The target was a bacterial SnoaL-like domain-containing protein.

Target sequence: MTKSEIAKAFSNGEFEKTYDFIAENAEWIVIEEDKFTGKQAIIDNCEKVGSYFKSVTTDFKTLNTIADGNIVVINGTAEFLRDGKRISFVSACDVYEFNDQDNIKTVTSYCIQSK

Starting minibinder: SERRRKMKELVEAIYREVDKYLTKLKFQELAELYHIFFKAAEEGSSPEELEKKLLEFIEKYNFKDEEIKALMRRLLEMIRRAEQ

A model of the two together, with the target as the first chain:
Amino acid sequence: MTKSEIAKAFSNGEFEKTYDFIAENAEWIVIEEDKFTGKQAIIDNCEKVGSYFKSVTTDFKTLNTIADGNIVVINGTAEFLRDGKRISFVSACDVYEFNDQDNIKTVTSYCIQSK
Amino acid sequence: SERRRKMKELVEAIYREVDKYLTKLKFQELAELYHIFFKAAEEGSSPEELEKKLLEFIEKYNFKDEEIKALMRRLLEMIRRAEQ
Repeated sequence: MTKSEIAKAFSNGEFEKTYDFIAENAEWIVIEEDKFTGKQAIIDNCEKVGSYFKSVTTDFKTLNTIADGNIVVINGTAEFLRDGKRISFVSACDVYEFNDQDNIKTVTSYCIQSK
Repeated sequence: SERRRKMKELVEAIYREVDKYLTKLKFQELAELYHIFFKAAEEGSSPEELEKKLLEFIEKYNFKDEEIKALMRRLLEMIRRAEQ
């Protein structure tokens, strides 16, 4: 998988595809919420977030992918539905830094939930 | 099994209660809360085990918002009713 493919998969909740591409000392910073340090902590949180996504119907859209060197930015949205109705809508921007081995070193997530 | 089916039904009802408060909880709080219930349904946990995990969650976050505290009390009531 390319850096952009790894980033897109992670941003779209296809977390398991990305586990082999997470550096052992990686960090995931969810701005204003939490920070996960190390590959296992990131994977543990992926399972929690994945459970949330599986508990509803989700529709992810990638709006923009911007790549320059070791940085990839994924701008997108997530629509969450239950019983055919939208219950939440999230606008997101995820910034990925890759190390020299093309593994995720840092993910910085900016998530804004619409009312 | 009947236990697994009953737990799935309980969790589905709980989801509908939590959905009403999505915009009042942070993304990571939602992820953890839905994870607790998703795993309970998937594994066919007992209502007693589910209550224990929800109490741990409530203690961890120590919510101040009165609406969220009322939600947590309602969820506990639903679970405790299932224990009977």

All structures and binding changes described here were predicted by computation, not observed in experiments.

Looked at L25→H first. Predicted call: enhanced binding. The binder's loop residue L25 had only grazed target Q113, and histidine found no lasting partner, so direct contacts did not explain the gain. Next door, binder K26 acquired a hydrogen bond to the backbone of target E33. This candidate became the incumbent.

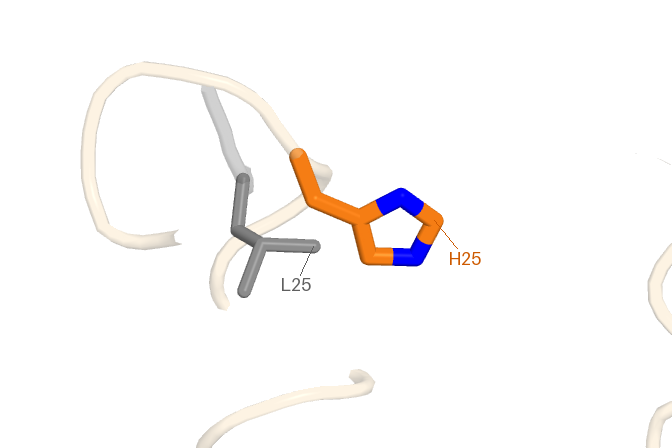
Binder edit L25→H, old side chain gray and new one orange, with no target residue (otherwise blue) near enough to draw. Here and below, any dashes link polar atoms that lie close in one sampled model; the text follows the consensus of the predictions, so the two can differ.

The predicted effect of F38→Y on binding, judged against the incumbent, was about neutral. Either ring, projecting from helix 2, lay against target S51 and K54, and the added hydroxyl found no new partner. The edit was not kept.

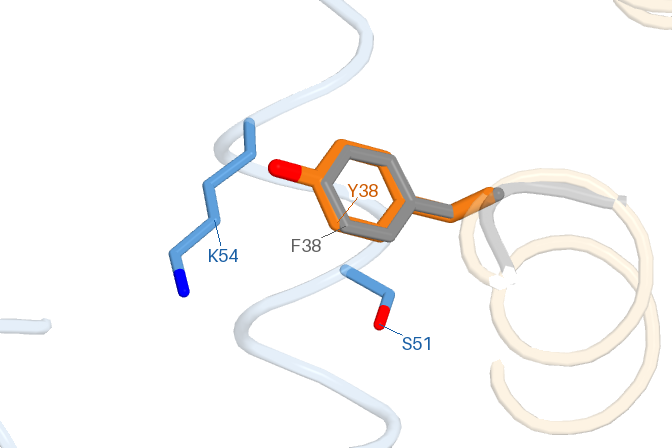
Binder edit F38→Y beside target S51 and K54.

Per the model, binding after D19→Y + K26→R + F27→Y moved far downward from the incumbent. Binder D19 had formed a salt bridge with target R82, while binder K26 and F27 had hydrogen-bonded to target E33, the phenyl ring resting on target V49 and Y52. The candidate could not be placed reliably, leaving its contacts unknown and no single edit to blame.

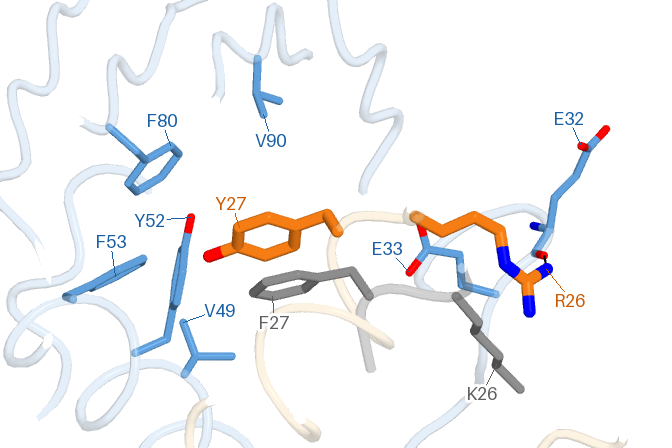
Binder edits F27→Y + K26→R among target residues including E32, E33, V49, Y52 and F53.

Next candidate: Y15→S + K26→E. Predicted verdict: strongly destabilizing for binding. In helix 1, Y15 had leaned on target S55 and R82, whereas serine scarcely reached R82. Binder E26 lost the lysine's hold on target E33, and the backbone hydrogen bonds from binder F27 and Q28 to E33 also disappeared. Repulsion from the target's acidic E32, E33 and D34 was a plausible contributor, though inseparable from the loss of the ring.

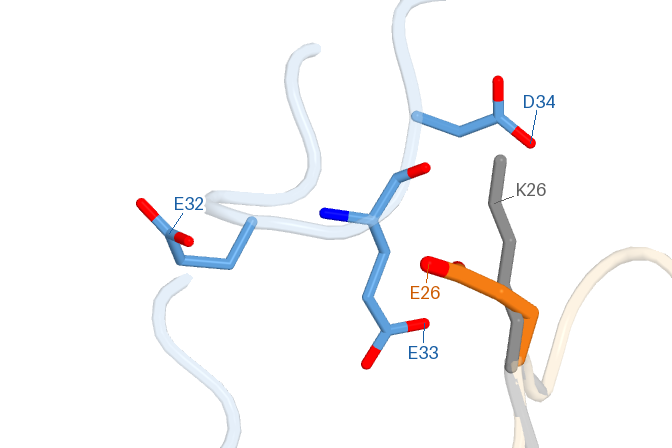
Binder edit K26→E near target E32, E33 and D34.

With L22→A + A31→L + E32→I, the complex was expected to form far less readily than the incumbent's. Alanine at binder position 22, in helix 1, kept the backbone hydrogen bond to target Q113 but no longer reached target Y52 or I87. In helix 2, L31 touched target V49 and Y52 instead of K48 and V49, and I32 gave up a salt bridge to target K48. Lost packing and lost charge pairing could both have mattered.

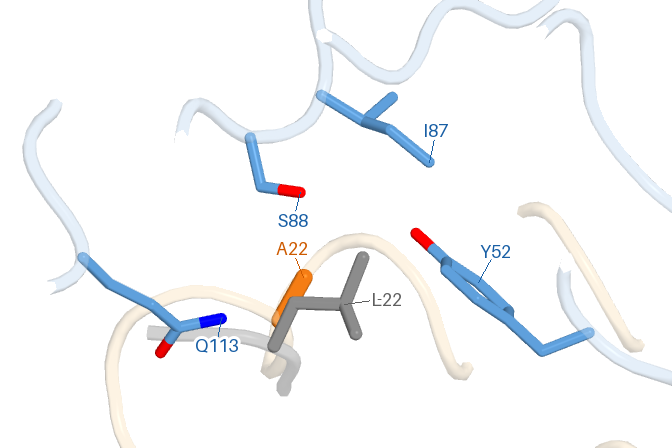
Binder edit L22→A with target Y52, I87, S88 and Q113.

L22→Q on the binder: predicted binding sharply down versus the incumbent. Glutamine retained leucine's contacts with target Y52, I87 and Q113, adding contact with S88 and a hydrogen bond to Y52. The contacts alone therefore did not explain the drop. Possibly, stripping water from an amide between aromatic and aliphatic neighbours cost more than the hydrogen bond repaid.

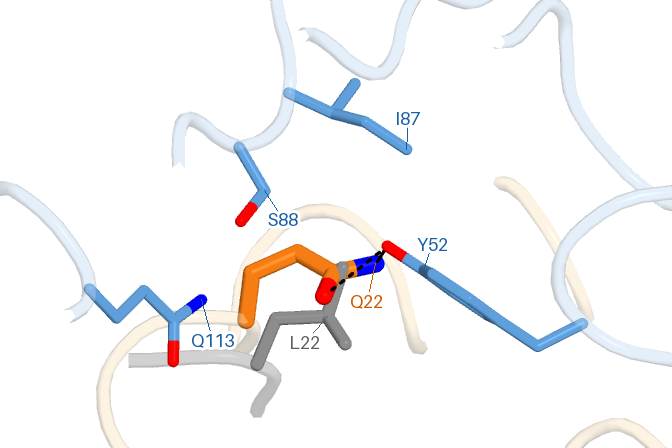
Binder edit L22→Q with target Y52, I87, S88 and Q113.

Looked next at L22→Q + F27→Y. Predicted call: greatly reduced binding. Binder Q22 sat as before, while Y27 kept its backbone hydrogen bond to target E33 but left target V49 and Y52. The salt bridge from binder E32 to target K48 also broke. Since L22→Q alone had already caused a large drop, the tyrosine's own cost remained unclear.

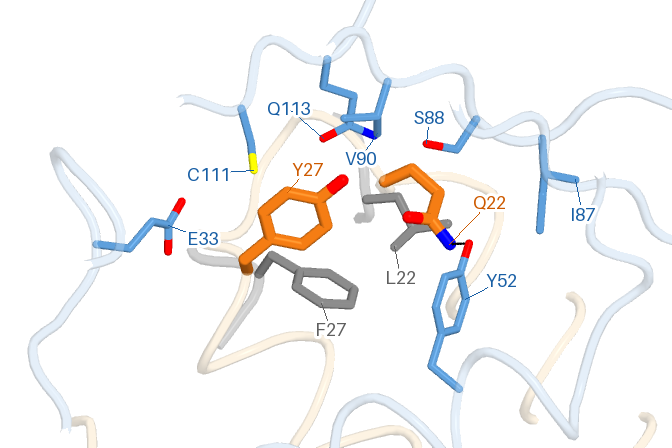
Binder edits L22→Q + F27→Y among target residues including E33, Y52, I87 and Q113.

The computed effect of Q28→T + F38→Y on binding, judged against the incumbent, was an improvement. Early in helix 2, threonine preserved glutamine's contacts with target E33, D34 and F36 but dropped its hydrogen bond to target N45. Binder Y38 stayed on target S51 and K54. F38→Y alone had been neutral, which pointed to Q28→T or the pairing; perhaps a shorter, less flexible side chain settled against the target strand more cheaply. Both edits entered the incumbent.

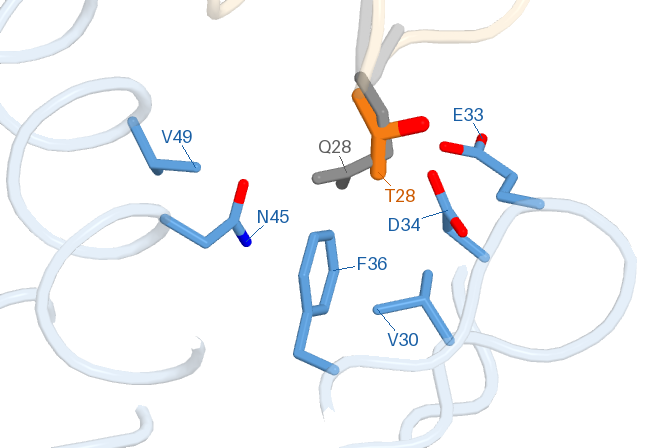
Binder edit Q28→T with target V30, E33, D34, F36, N45 and V49.

Per the model, binding after L22→I + L30→I moved downward relative to the new incumbent. Binder I22 stayed on target Y52, exchanged target I87 for S88 and made a backbone hydrogen bond to target Q113. Position 30, in helix 2, had no persistent contact with either side chain. These modest shifts gave no clear reason for the decline, and the candidate was set aside.

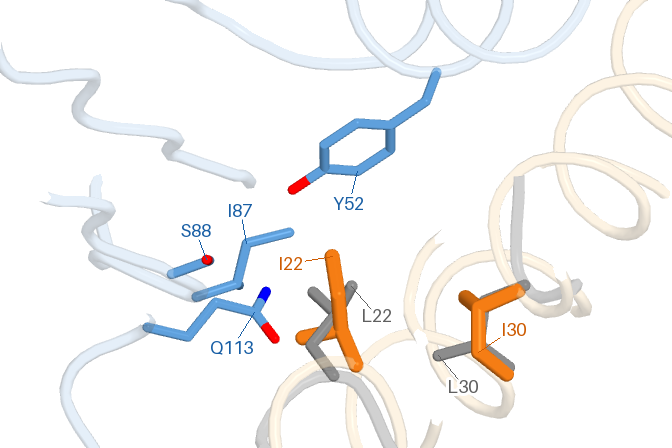
Binder edits L22→I + L30→I with target Y52, I87, S88 and Q113.

Next candidate: R16→D + F27→Y + Y34→Q. Predicted verdict: heavily destabilizing for binding. Binder R16 had paired with target D83, and binder F27 and Y34 had both rested on target Y52. No dependable arrangement emerged for the new complex. Facing an acid with another acid while disturbing the aromatic packing was a possible cause.

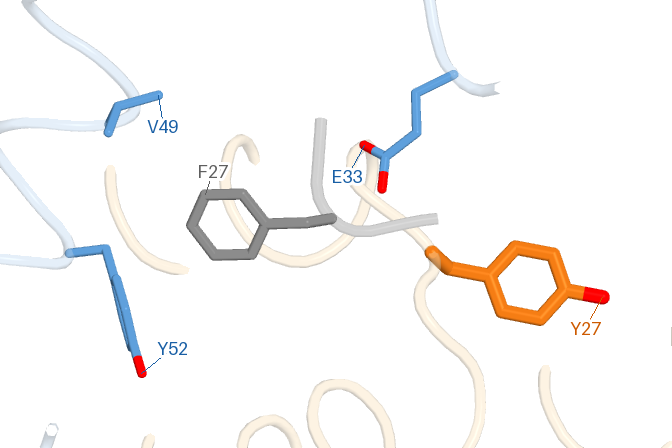
Binder edit F27→Y, overlaid on the earlier design's pose, with target E33, V49 and Y52.

With Y15→R + T28→S + Y34→R, the complex was predicted to form much less readily. Binder Y15 had contacted target S55 and R82, binder T28 the target strand around E33, and binder Y34 target Y52. Again the placement was too uncertain to read new contacts. Replacing rings with positive charges near target R82 may have been unfavorable, but no edit was isolated.

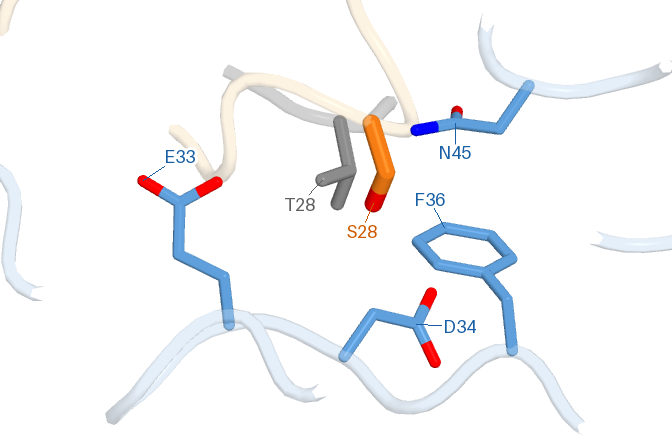
Binder edit T28→S, overlaid on the earlier design's pose, with target E33, D34, F36 and N45.

L22→P + Y34→F + H35→F on the binder: modelled binding far down versus the incumbent. Binder P22 lost touch with target Y52 and I87; proline also lacks the amide hydrogen that helices rely on. In helix 2, F34 kept target Y52 and added S55, while F35 stayed on target E47 and K48 but held S51 only through a backbone hydrogen bond. Proline was a reasonable suspect, though untested alone.

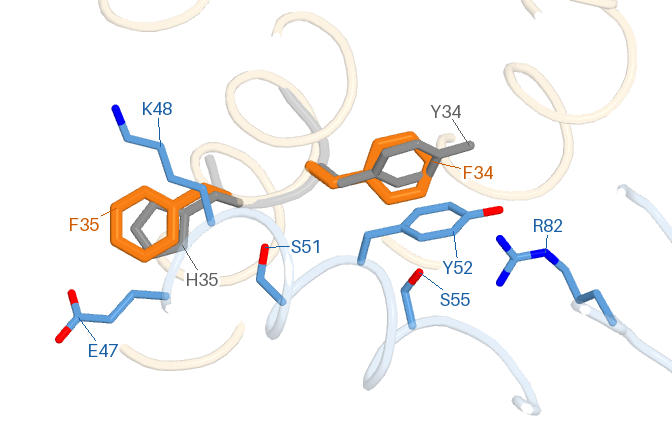
Binder edits H35→F + Y34→F with target E47, K48, S51, Y52, S55 and R82.

Looked at L22→I + H25→L + L30→I. Predicted call: enhanced binding. Binder I22 now reached target S88 as well as Y52 and I87, and both it and the restored L25 made backbone hydrogen bonds to target Q113. Binder I30 met target Y52, and binder F27 gained target F53, although the salt bridge to target K48 was lost.

The same isoleucines had fared worse with H25, so H25→L made the difference in this setting, even though the opposite edit had helped earlier. The loop residue apparently influenced how its neighbours seated. All three edits were carried forward.

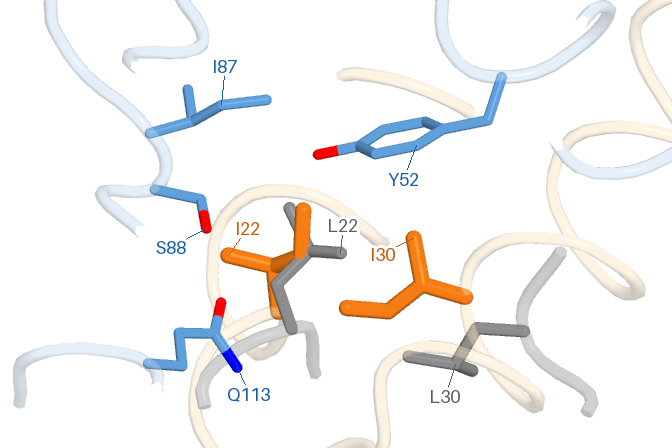
Binder edits L22→I + L30→I beside target Y52, I87, S88 and Q113.

The predicted effect of D19→L + H35→D + Y38→I on binding, judged against this incumbent, was a large reduction. Binder L19 kept target I87 but forfeited the salt bridge to target R82, and the neighbouring bridge from binder R16 to target D83 went too. Binder D35 preserved histidine's contacts with target K48 and S51, while binder I38 lost target K54. The broken charge pairs offered a likely, though unisolated, explanation.

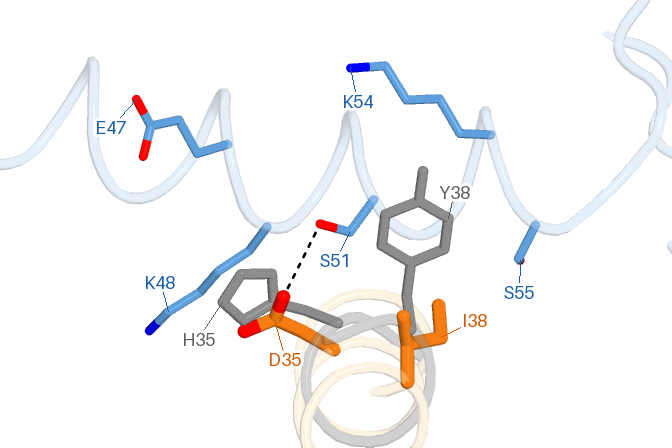
Binder edits H35→D + Y38→I with target E47, K48, S51, K54 and S55.

Per the model, binding after L25→Q moved downward relative to the incumbent. Both residues made the same backbone hydrogen bond to target Q113, so the contacts left the result unexplained. An effect on the shape of the binder's loop was conceivable. L25 stayed.

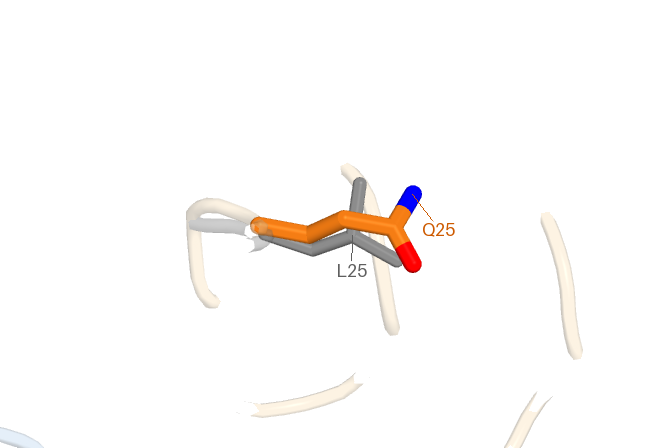
Binder edit L25→Q, with no target residue near enough to draw.

Next candidate: H35→Y. Predicted verdict: destabilizing for binding. Tyrosine kept contact with target K48 and S51 and extended to E47, but lost histidine's hydrogen bond to S51. That bond was probably worth more than the extra surface covered by the larger ring. H35 stayed.

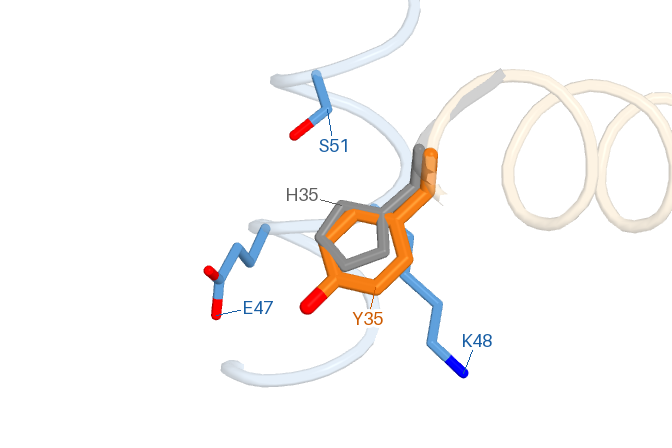
Binder edit H35→Y with target E47, K48 and S51.

With Y15→E + I22→M, the complex was expected to form about as readily as the incumbent's. Binder E15 gave up target S55 but formed a salt bridge with target R82. Binder M22, still hydrophobic, reproduced isoleucine's contacts with target Y52, I87, S88 and Q113. Each edit may have been tolerated, or their effects may have cancelled. The incumbent stood.

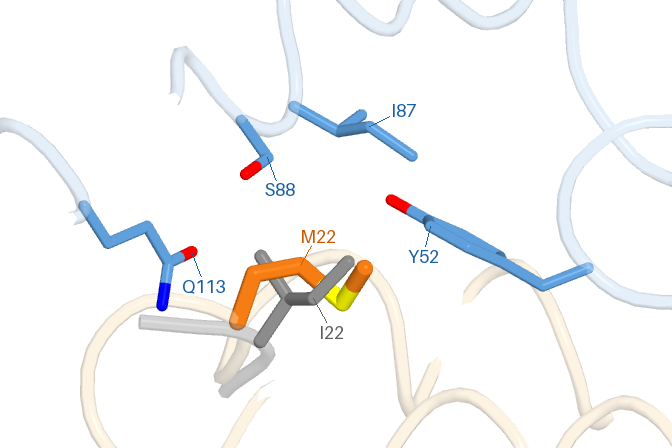
Binder edit I22→M with target Y52, I87, S88 and Q113.

The best design overall came from the L22→I + H25→L + L30→I candidate. It differed from the start by L22→I + Q28→T + L30→I + F38→Y and was predicted to bind far better, with a confidently modelled interface.

Final sequence: SERRRKMKELVEAIYREVDKYITKLKFTEIAELYHIFYKAAEEGSSPEELEKKLLEFIEKYNFKDEEIKALMRRLLEMIRRAEQ

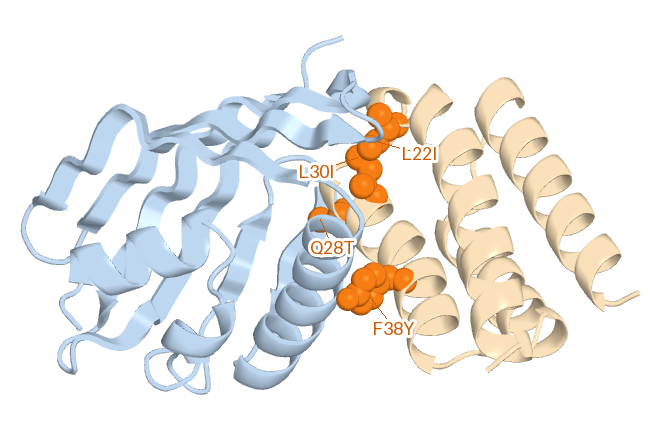
The whole final complex, target pale blue and binder pale orange, with side chains that differ from the start as orange spheres.

The predictions favored a hydrophobic cluster around target Y52, supplied by binder I22, F27, I30 and Y34. Position 22 suited a sizeable nonpolar side chain: leucine, isoleucine or, in one paired candidate, methionine. Binder position 25 depended on its neighbours, with histidine preferred alongside the original leucines and leucine alongside I22 and I30. At the target's acidic stretch around E33, the favored binder offered a positive K26, a compact T28 and backbone hydrogen bonds. On the flanks, it paired its R16 and D19 with target D83 and R82, hydrogen-bonded its H35 to target S51, and laid an aromatic residue at position 38 against target S51 and K54.

The clearest things to avoid, each disfavored as a lone edit, were glutamine at binder position 22 or 25 and tyrosine at 35. Alanine or proline at 22, an acid at 26, tyrosine at 27, polar replacements for Y34 and removal of the charge pairs at 16 and 19 appeared only in combinations predicted to bind far worse, so their individual costs remained uncertain.